User: The target is a bacterial FeoA domain protein: MKLTDSTADMQGRILSVGGDDHFMNRITSIGITEGTAFQTVRNDRKMPVLIYLRETLISLNRADAERIEVEAV

The starting nanobody, numbered sequentially, is: QVQLVESGGGLVQAGGSLRLSCAASGFTVSTNTIGWYRQAPGKQRELVAAIDSDGGTHYGDSVKGRFTISRGNAKNTVYLQMNSLSVEDTAVYYCARHEFLPIGPTIYRARTYWGQGTQVTVSS

Predicted starting complex, target first:
Amino acid sequence: MKLTDSTADMQGRILSVGGDDHFMNRITSIGITEGTAFQTVRNDRKMPVLIYLRETLISLNRADAERIEVEAV
Amino acid sequence: QVQLVESGGGLVQAGGSLRLSCAASGFTVSTNTIGWYRQAPGKQRELVAAIDSDGGTHYGDSVKGRFTISRGNAKNTVYLQMNSLSVEDTAVYYCARHEFLPIGPTIYRARTYWGQGTQVTVSS
Repeated sequence: MKLTDSTADMQGRILSVGGDDHFMNRITSIGITEGTAFQTVRNDRKMPVLIYLRETLISLNRADAERIEVEAV
Repeated sequence: QVQLVESGGGLVQAGGSLRLSCAASGFTVSTNTIGWYRQAPGKQRELVAAIDSDGGTHYGDSVKGRFTISRGNAKNTVYLQMNSLSVEDTAVYYCARHEFLPIGPTIYRARTYWGQGTQVTVSS
């Protein structure tokens, strides 16, 4: 499923990340890589997606979150 | 300059309740995202609850329905009400301020400021 399909408080794992080279460089620099555990903190339709990953809160706009494939754990 | 001071921890019997306080100075709690975290021995620090600047609240699955995060803006303080405590809730509880900084045009990462922590111990 896509990160935008996740629900608030869902525990998950990153499966893959898509996008152009600039996006990929930014995303991997903060540790959003295959196999990384995360928790969805907020996912409201009109708001950026907020996740907790590697002891850090990360805010992603919804278009960027659509590029991230995840699974519930 | 930025300080978070936790209080209200202690020993409590299973099934009991505690209220933690996080007194903030050097910033305004109502314009920041504030989180409560906990770390049990041998485990990673985990997010327990968060309150964002617009008042939205978020909880970890293990505490949902039992814990409530709130803030008292006049006292510049964030609270964690913990009900129906069990032995698995035993941990050091930390308050944290999250300051979001851009790392790209649409991506923000939080710079996190930690309090010193307060011990919560739940006896069976």

Expert: All structures and binding outcomes here are predictions, with no experiment behind them.

User: The binder's A110, in CDR3, rests against target L57 and shares a backbone hydrogen bond with it. Following A110M, how does binding compare with the start?

Expert: It is predicted to be worse, with no reliable pose. Methionine may be too long to fit where the two backbones meet. The start remains the template, the best design so far.

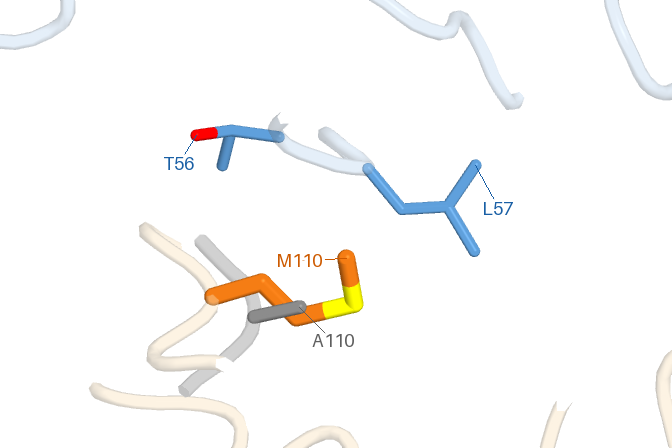
A110M beside target T56 and L57, with the old side chain gray, the new one orange and target residues blue. Dashes in these pictures mark polar contacts in a single prediction; some don't hold up in repeat predictions, and the text doesn't count them.

User: In CDR3, H98 touches target L57, and Y108 pairs backbones with target S59. Do H98V and Y108L together leave affinity intact?

Expert: No, predicted affinity drops. No convincing complex emerges, and neither substitution can be blamed separately.

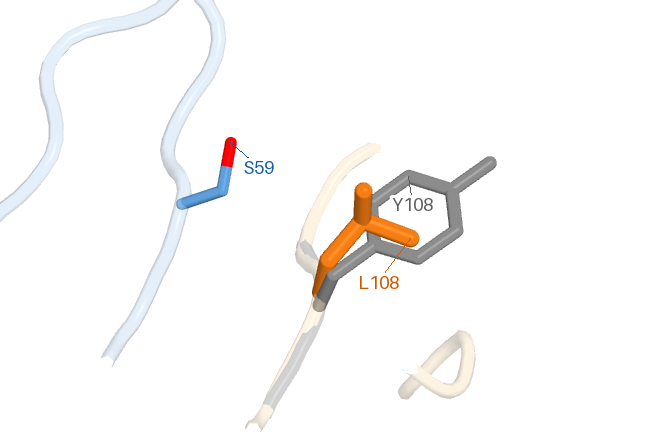
Y108L beside target S59.

User: Will Y108V alone, at that backbone pairing, let the binder engage more strongly?

Expert: No, less strongly in the prediction, and its placement is uncertain. Valine can form the same backbone bond, so the tyrosine side chain probably matters too.

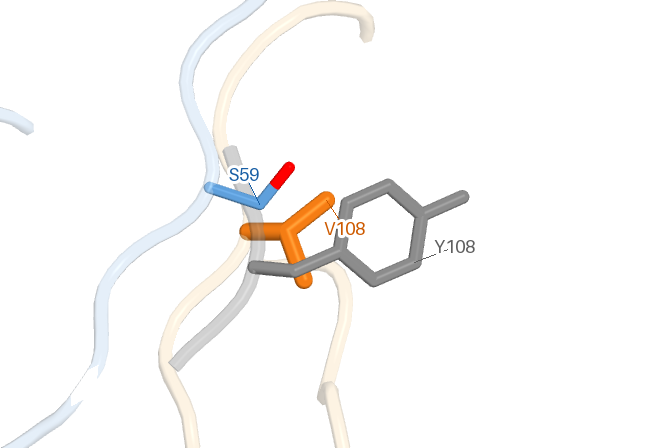
Y108V beside target S59.

User: CDR3's F100 lies against target L50, L57 and S59. Should F100G go into affinity maturation?

Expert: No; it is predicted to undermine binding. No dependable pose results, plausibly because glycine leaves this largely hydrophobic strand surface uncovered.

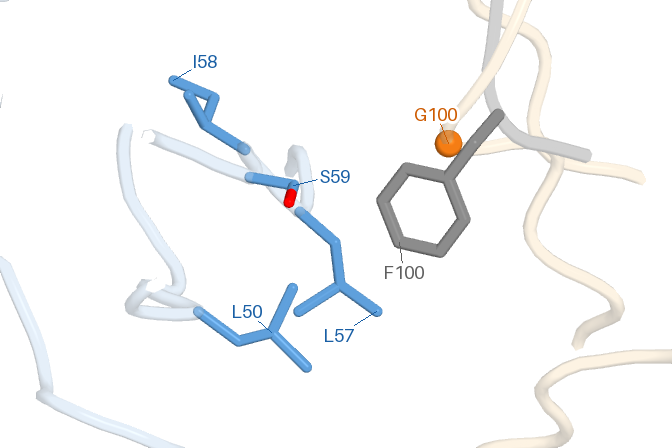
F100G overlaid on the template's pose, with target L50, L57, I58 and S59.

User: CDR2's H58 contacts target V41 and R42 and hydrogen-bonds to the V41 backbone. How does H58D compare with the template?

Expert: Modelled binding is worse, and the pose is unresolved. Aspartate removes the ring and may be repelled by target D9.

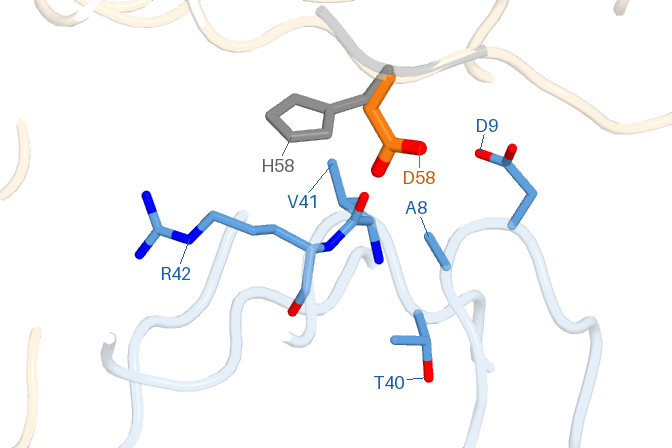
H58D overlaid on the template's pose, near target D9, V41 and R42.

User: CDR2's D52 forms a salt bridge with target R42. Does D52F leave affinity unchanged?

Expert: No, predicted affinity rises greatly. F52 nestles against target V41, R42 and L50, while binder D54 takes over the salt bridge. Binder H58 leaves R42 and hydrogen-bonds to target Q39. The gain likely comes from covering hydrophobic surface while keeping a charge pair. This becomes the template.

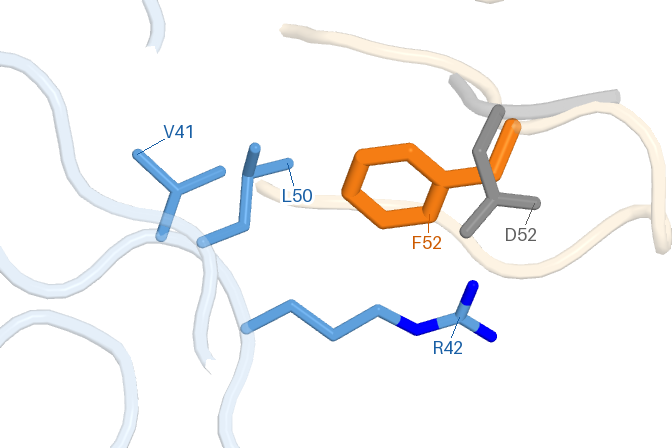
D52F with target V41, R42 and L50.

User: With F52 covering those three residues, will F52Q make the binder hold more tightly?

Expert: No, it is expected to hold less tightly. Glutamine hydrogen-bonds to target R42 and still touches L50 but loses V41, suggesting that nonpolar coverage is worth more here than a polar bond.

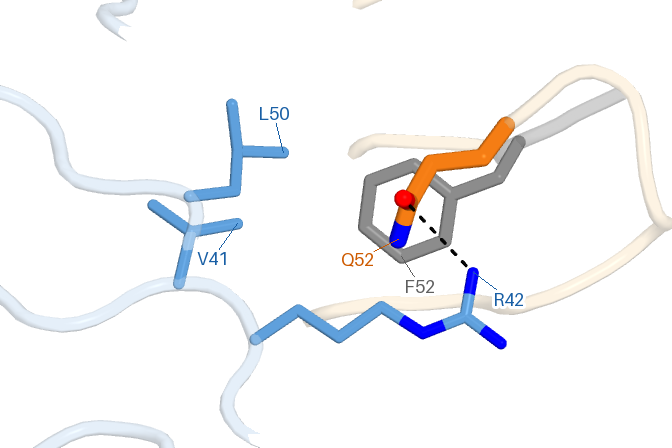
F52Q with target V41, R42 and L50.

User: CDR2's Y59 only grazes target D9. Does Y59H belong in affinity maturation?

Expert: It is optional; predicted binding seems unaffected. Histidine is just as peripheral, which probably explains the tolerance. The template keeps Y59.

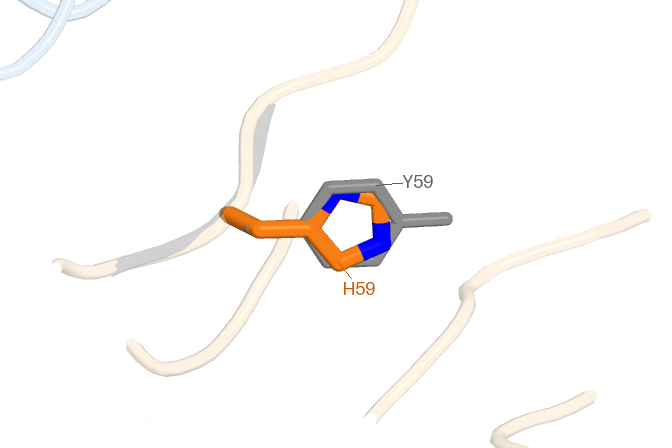
Y59H, with no target residue close enough to draw.

User: CDR3's R109 leans on target I30 and T56. How does the binder fare after R109M?

Expert: It is predicted to bind comparably. Methionine keeps both contacts, so a long, flexible chain seems to count for more than charge. R109 stays.

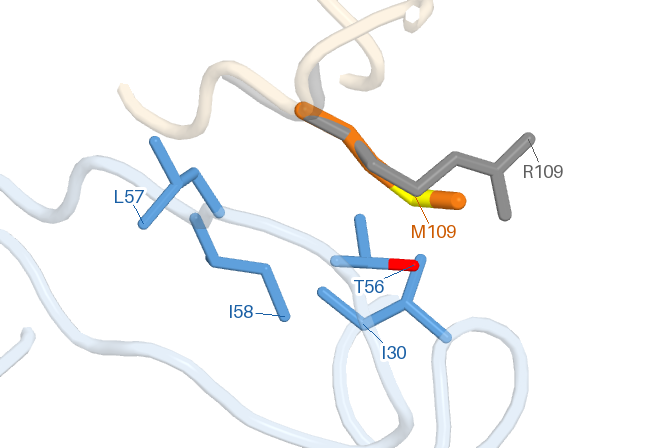
R109M with target I30, T56, L57 and I58.

User: Binder D54 pairs with target R42, and R109 still meets target I30 and T56. Does affinity survive D54Y plus R109Y?

Expert: No, computed affinity falls sharply. Y54 trades the salt bridge for contact with target M47, and Y109 merely brushes target L57 and I58, though binder I103 gains target R26. Either the lost charge pair or the lost packing could be responsible.

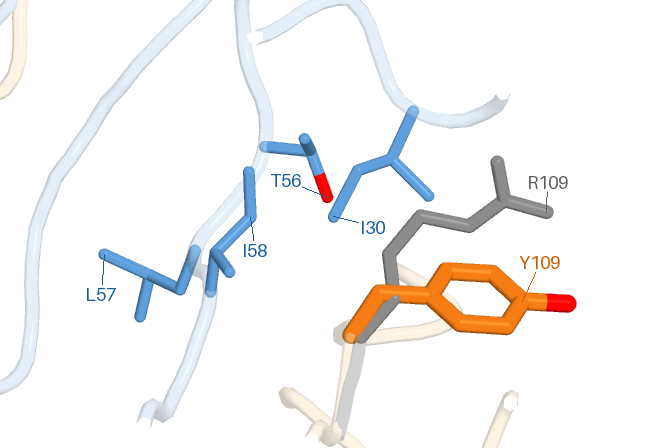
R109Y with target I30, T56, L57 and I58.

User: Binder H58 touches target D9 and V41, hydrogen-bonding to Q39 and the V41 backbone, while F100 covers target L50, L57 and S59. Will H58F with F100W strengthen engagement?

Expert: Yes, binding is predicted to be stronger, and both enter the template. F58 keeps the packing without the hydrogen bonds, and W100 also reaches target I58. Target D9 loses its salt bridge to binder K64 but gains a backbone hydrogen bond with binder D61, and binder A110 loses one to target T56. Broader aromatic packing may outweigh the losses, but neither substitution can be credited alone.

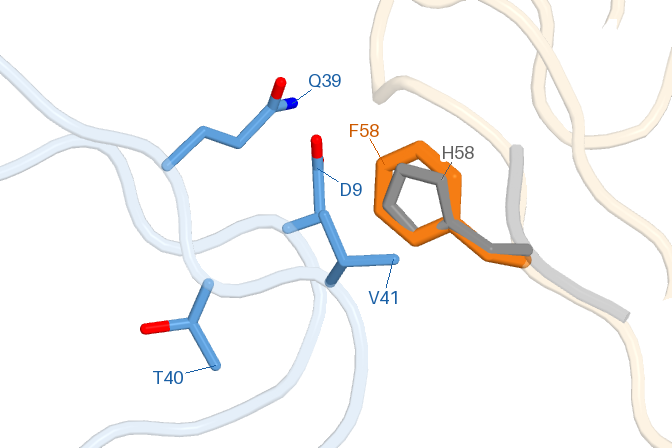
H58F with target D9, Q39, T40 and V41.

User: Binder D54 bridges to target R42, and F58 sits on target D9 and V41. Should D54G and F58G go forward together?

Expert: No; they are predicted to undermine binding severely. G54 has no lasting contact and G58 hardly reaches V41. Binder K64 replaces D61 in bonding to target D9, and binder R45 bonds to target E55, but these apparently cannot replace the two side chains.

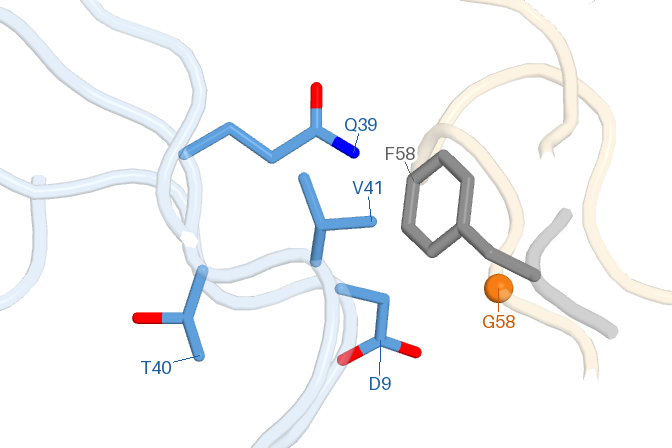
F58G with target D9, Q39, T40 and V41.

User: CDR3's I107 tucks against target F23, I27 and L60. How does I107Y compare with the template?

Expert: It binds far worse in the prediction. Tyrosine keeps target I27 and L60 but exchanges F23 for R26, to which it hydrogen-bonds. This hydrophobic spot between helix and strand seems to suit a smaller, nonpolar side chain.

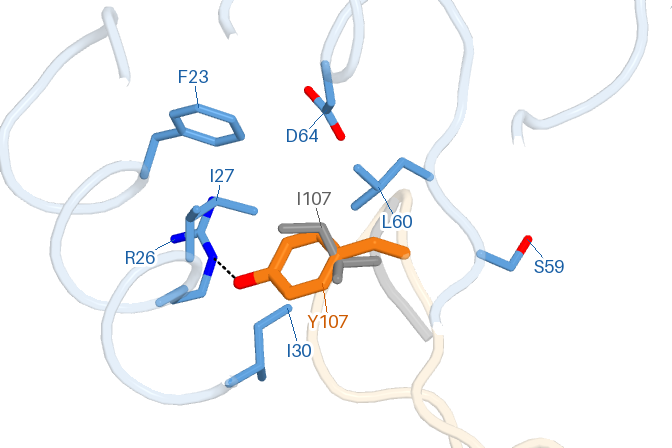
I107Y among target F23, R26, I27 and L60.

User: CDR3's G104 scarcely reaches target R26. Is affinity the same after G104S?

Expert: No, predicted affinity increases. Serine settles against R26, although binder I107 loses target I27. The added helix contact, or a less floppy loop, may explain the gain. G104S joins the template.

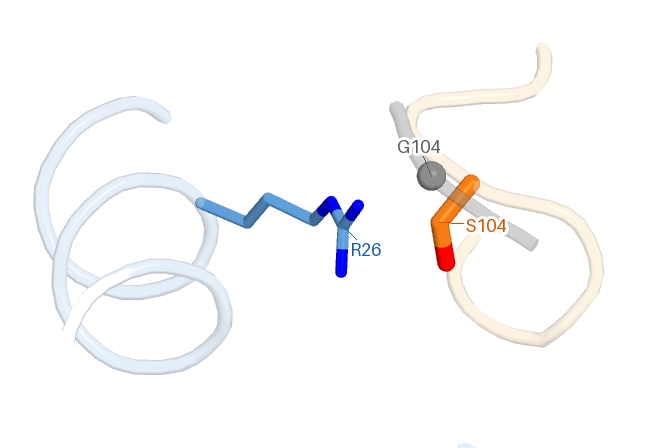
G104S beside target R26.

User: Binder F58 contacts target D9 and V41. Will F58L give a stronger hold?

Expert: No, the modelled hold is much weaker. Leucine retains V41 but loses D9, and a new backbone hydrogen bond from binder A110 to target T56 does not compensate. Hydrophobicity alone seems insufficient here without a flat ring.

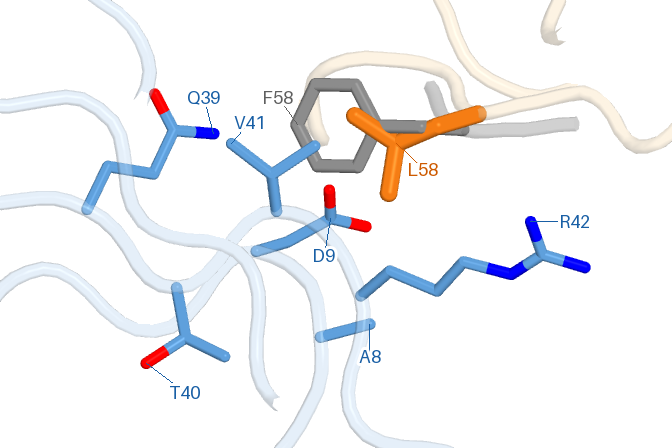
F58L near target D9, Q39, T40 and V41.

User: Binder Y108 pairs backbones with target S59. Is Y108T one for affinity maturation?

Expert: No; it is expected to weaken binding greatly. The backbone bond persists, but binder W100 loses target I58 and S59. Tyrosine may brace the loop, which would also fit the valine and leucine results.

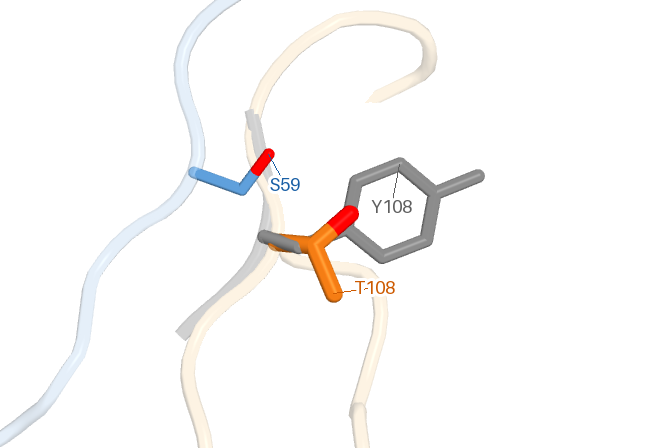
Y108T beside target S59.

User: How does binding compare when Y108T, at that same pairing, comes with R109G, where arginine touches target I30 and T56?

Expert: It is predicted to be far worse than the template's. T108 keeps its backbone bond, while G109 only skims target L57 and I58. Binder I107 gains target I30, and I103 loses target R26. Y108T is already very costly alone, so glycine's share is unclear.

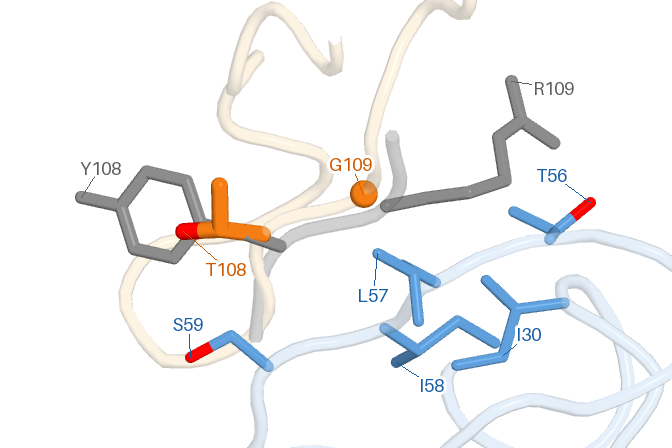
Y108T and R109G with target I30, T56, L57, I58 and S59.

User: CDR1's T33 makes marginal contact with target L57, and CDR3's I103 lies on target R26 and I30. Do T33Y and I103Q preserve affinity?

Expert: No, computed affinity drops steeply. Y33 reaches target L50, Q103 keeps only target I30, and binder S104 also loses target R26. A loosened grip on the helix is a plausible cause, though the bulkier Y33 could contribute.

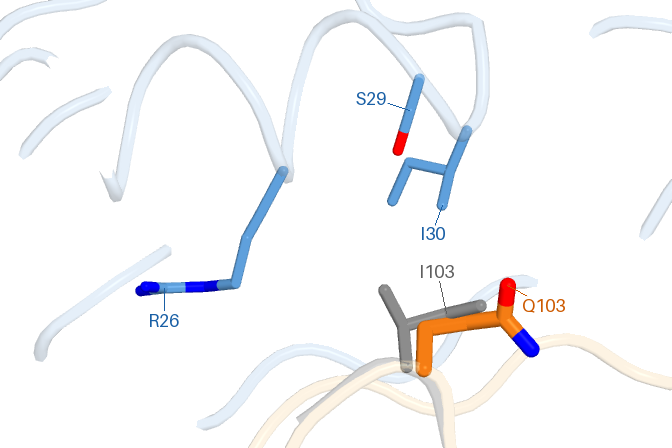
I103Q with target R26, S29 and I30.

User: Which design comes out best overall?

Expert: The one carrying D52F, H58F, F100W and G104S, which has a confidently modelled interface and is predicted to bind far better than the start: QVQLVESGGGLVQAGGSLRLSCAASGFTVSTNTIGWYRQAPGKQRELVAAIFSDGGTFYGDSVKGRFTISRGNAKNTVYLQMNSLSVEDTAVYYCARHEWLPISPTIYRARTYWGQGTQVTVSS

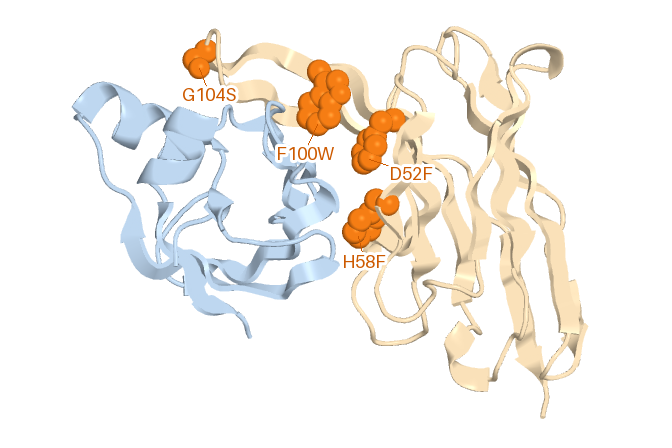
The final complex, with the target pale blue, the binder pale orange and side chains that differ from the start as orange spheres.

User: What does this target want from a binder?

Expert: The predictions favor aromatic side chains at binder positions 52, 58 and 100, covering the target's strands around V41, L50 and L57, with binder D54 supplying the charge partner for target R42. Binder residues 106, 108 and 110 pair backbones with target N61, S59 and L57, an arrangement that seems to need tyrosine at 108 and a small residue at 110. Against the target's helix, the favored binder residues are I103, S104 and a compact, nonpolar I107.

Binder position 59 tolerates histidine, and 109 tolerates methionine. The predictions argue against removing the rings at 52, 58, 100 or 108, and against adding bulk at 107 or 110. A new hydrogen bond appears to be poor compensation for lost hydrophobic packing on this surface.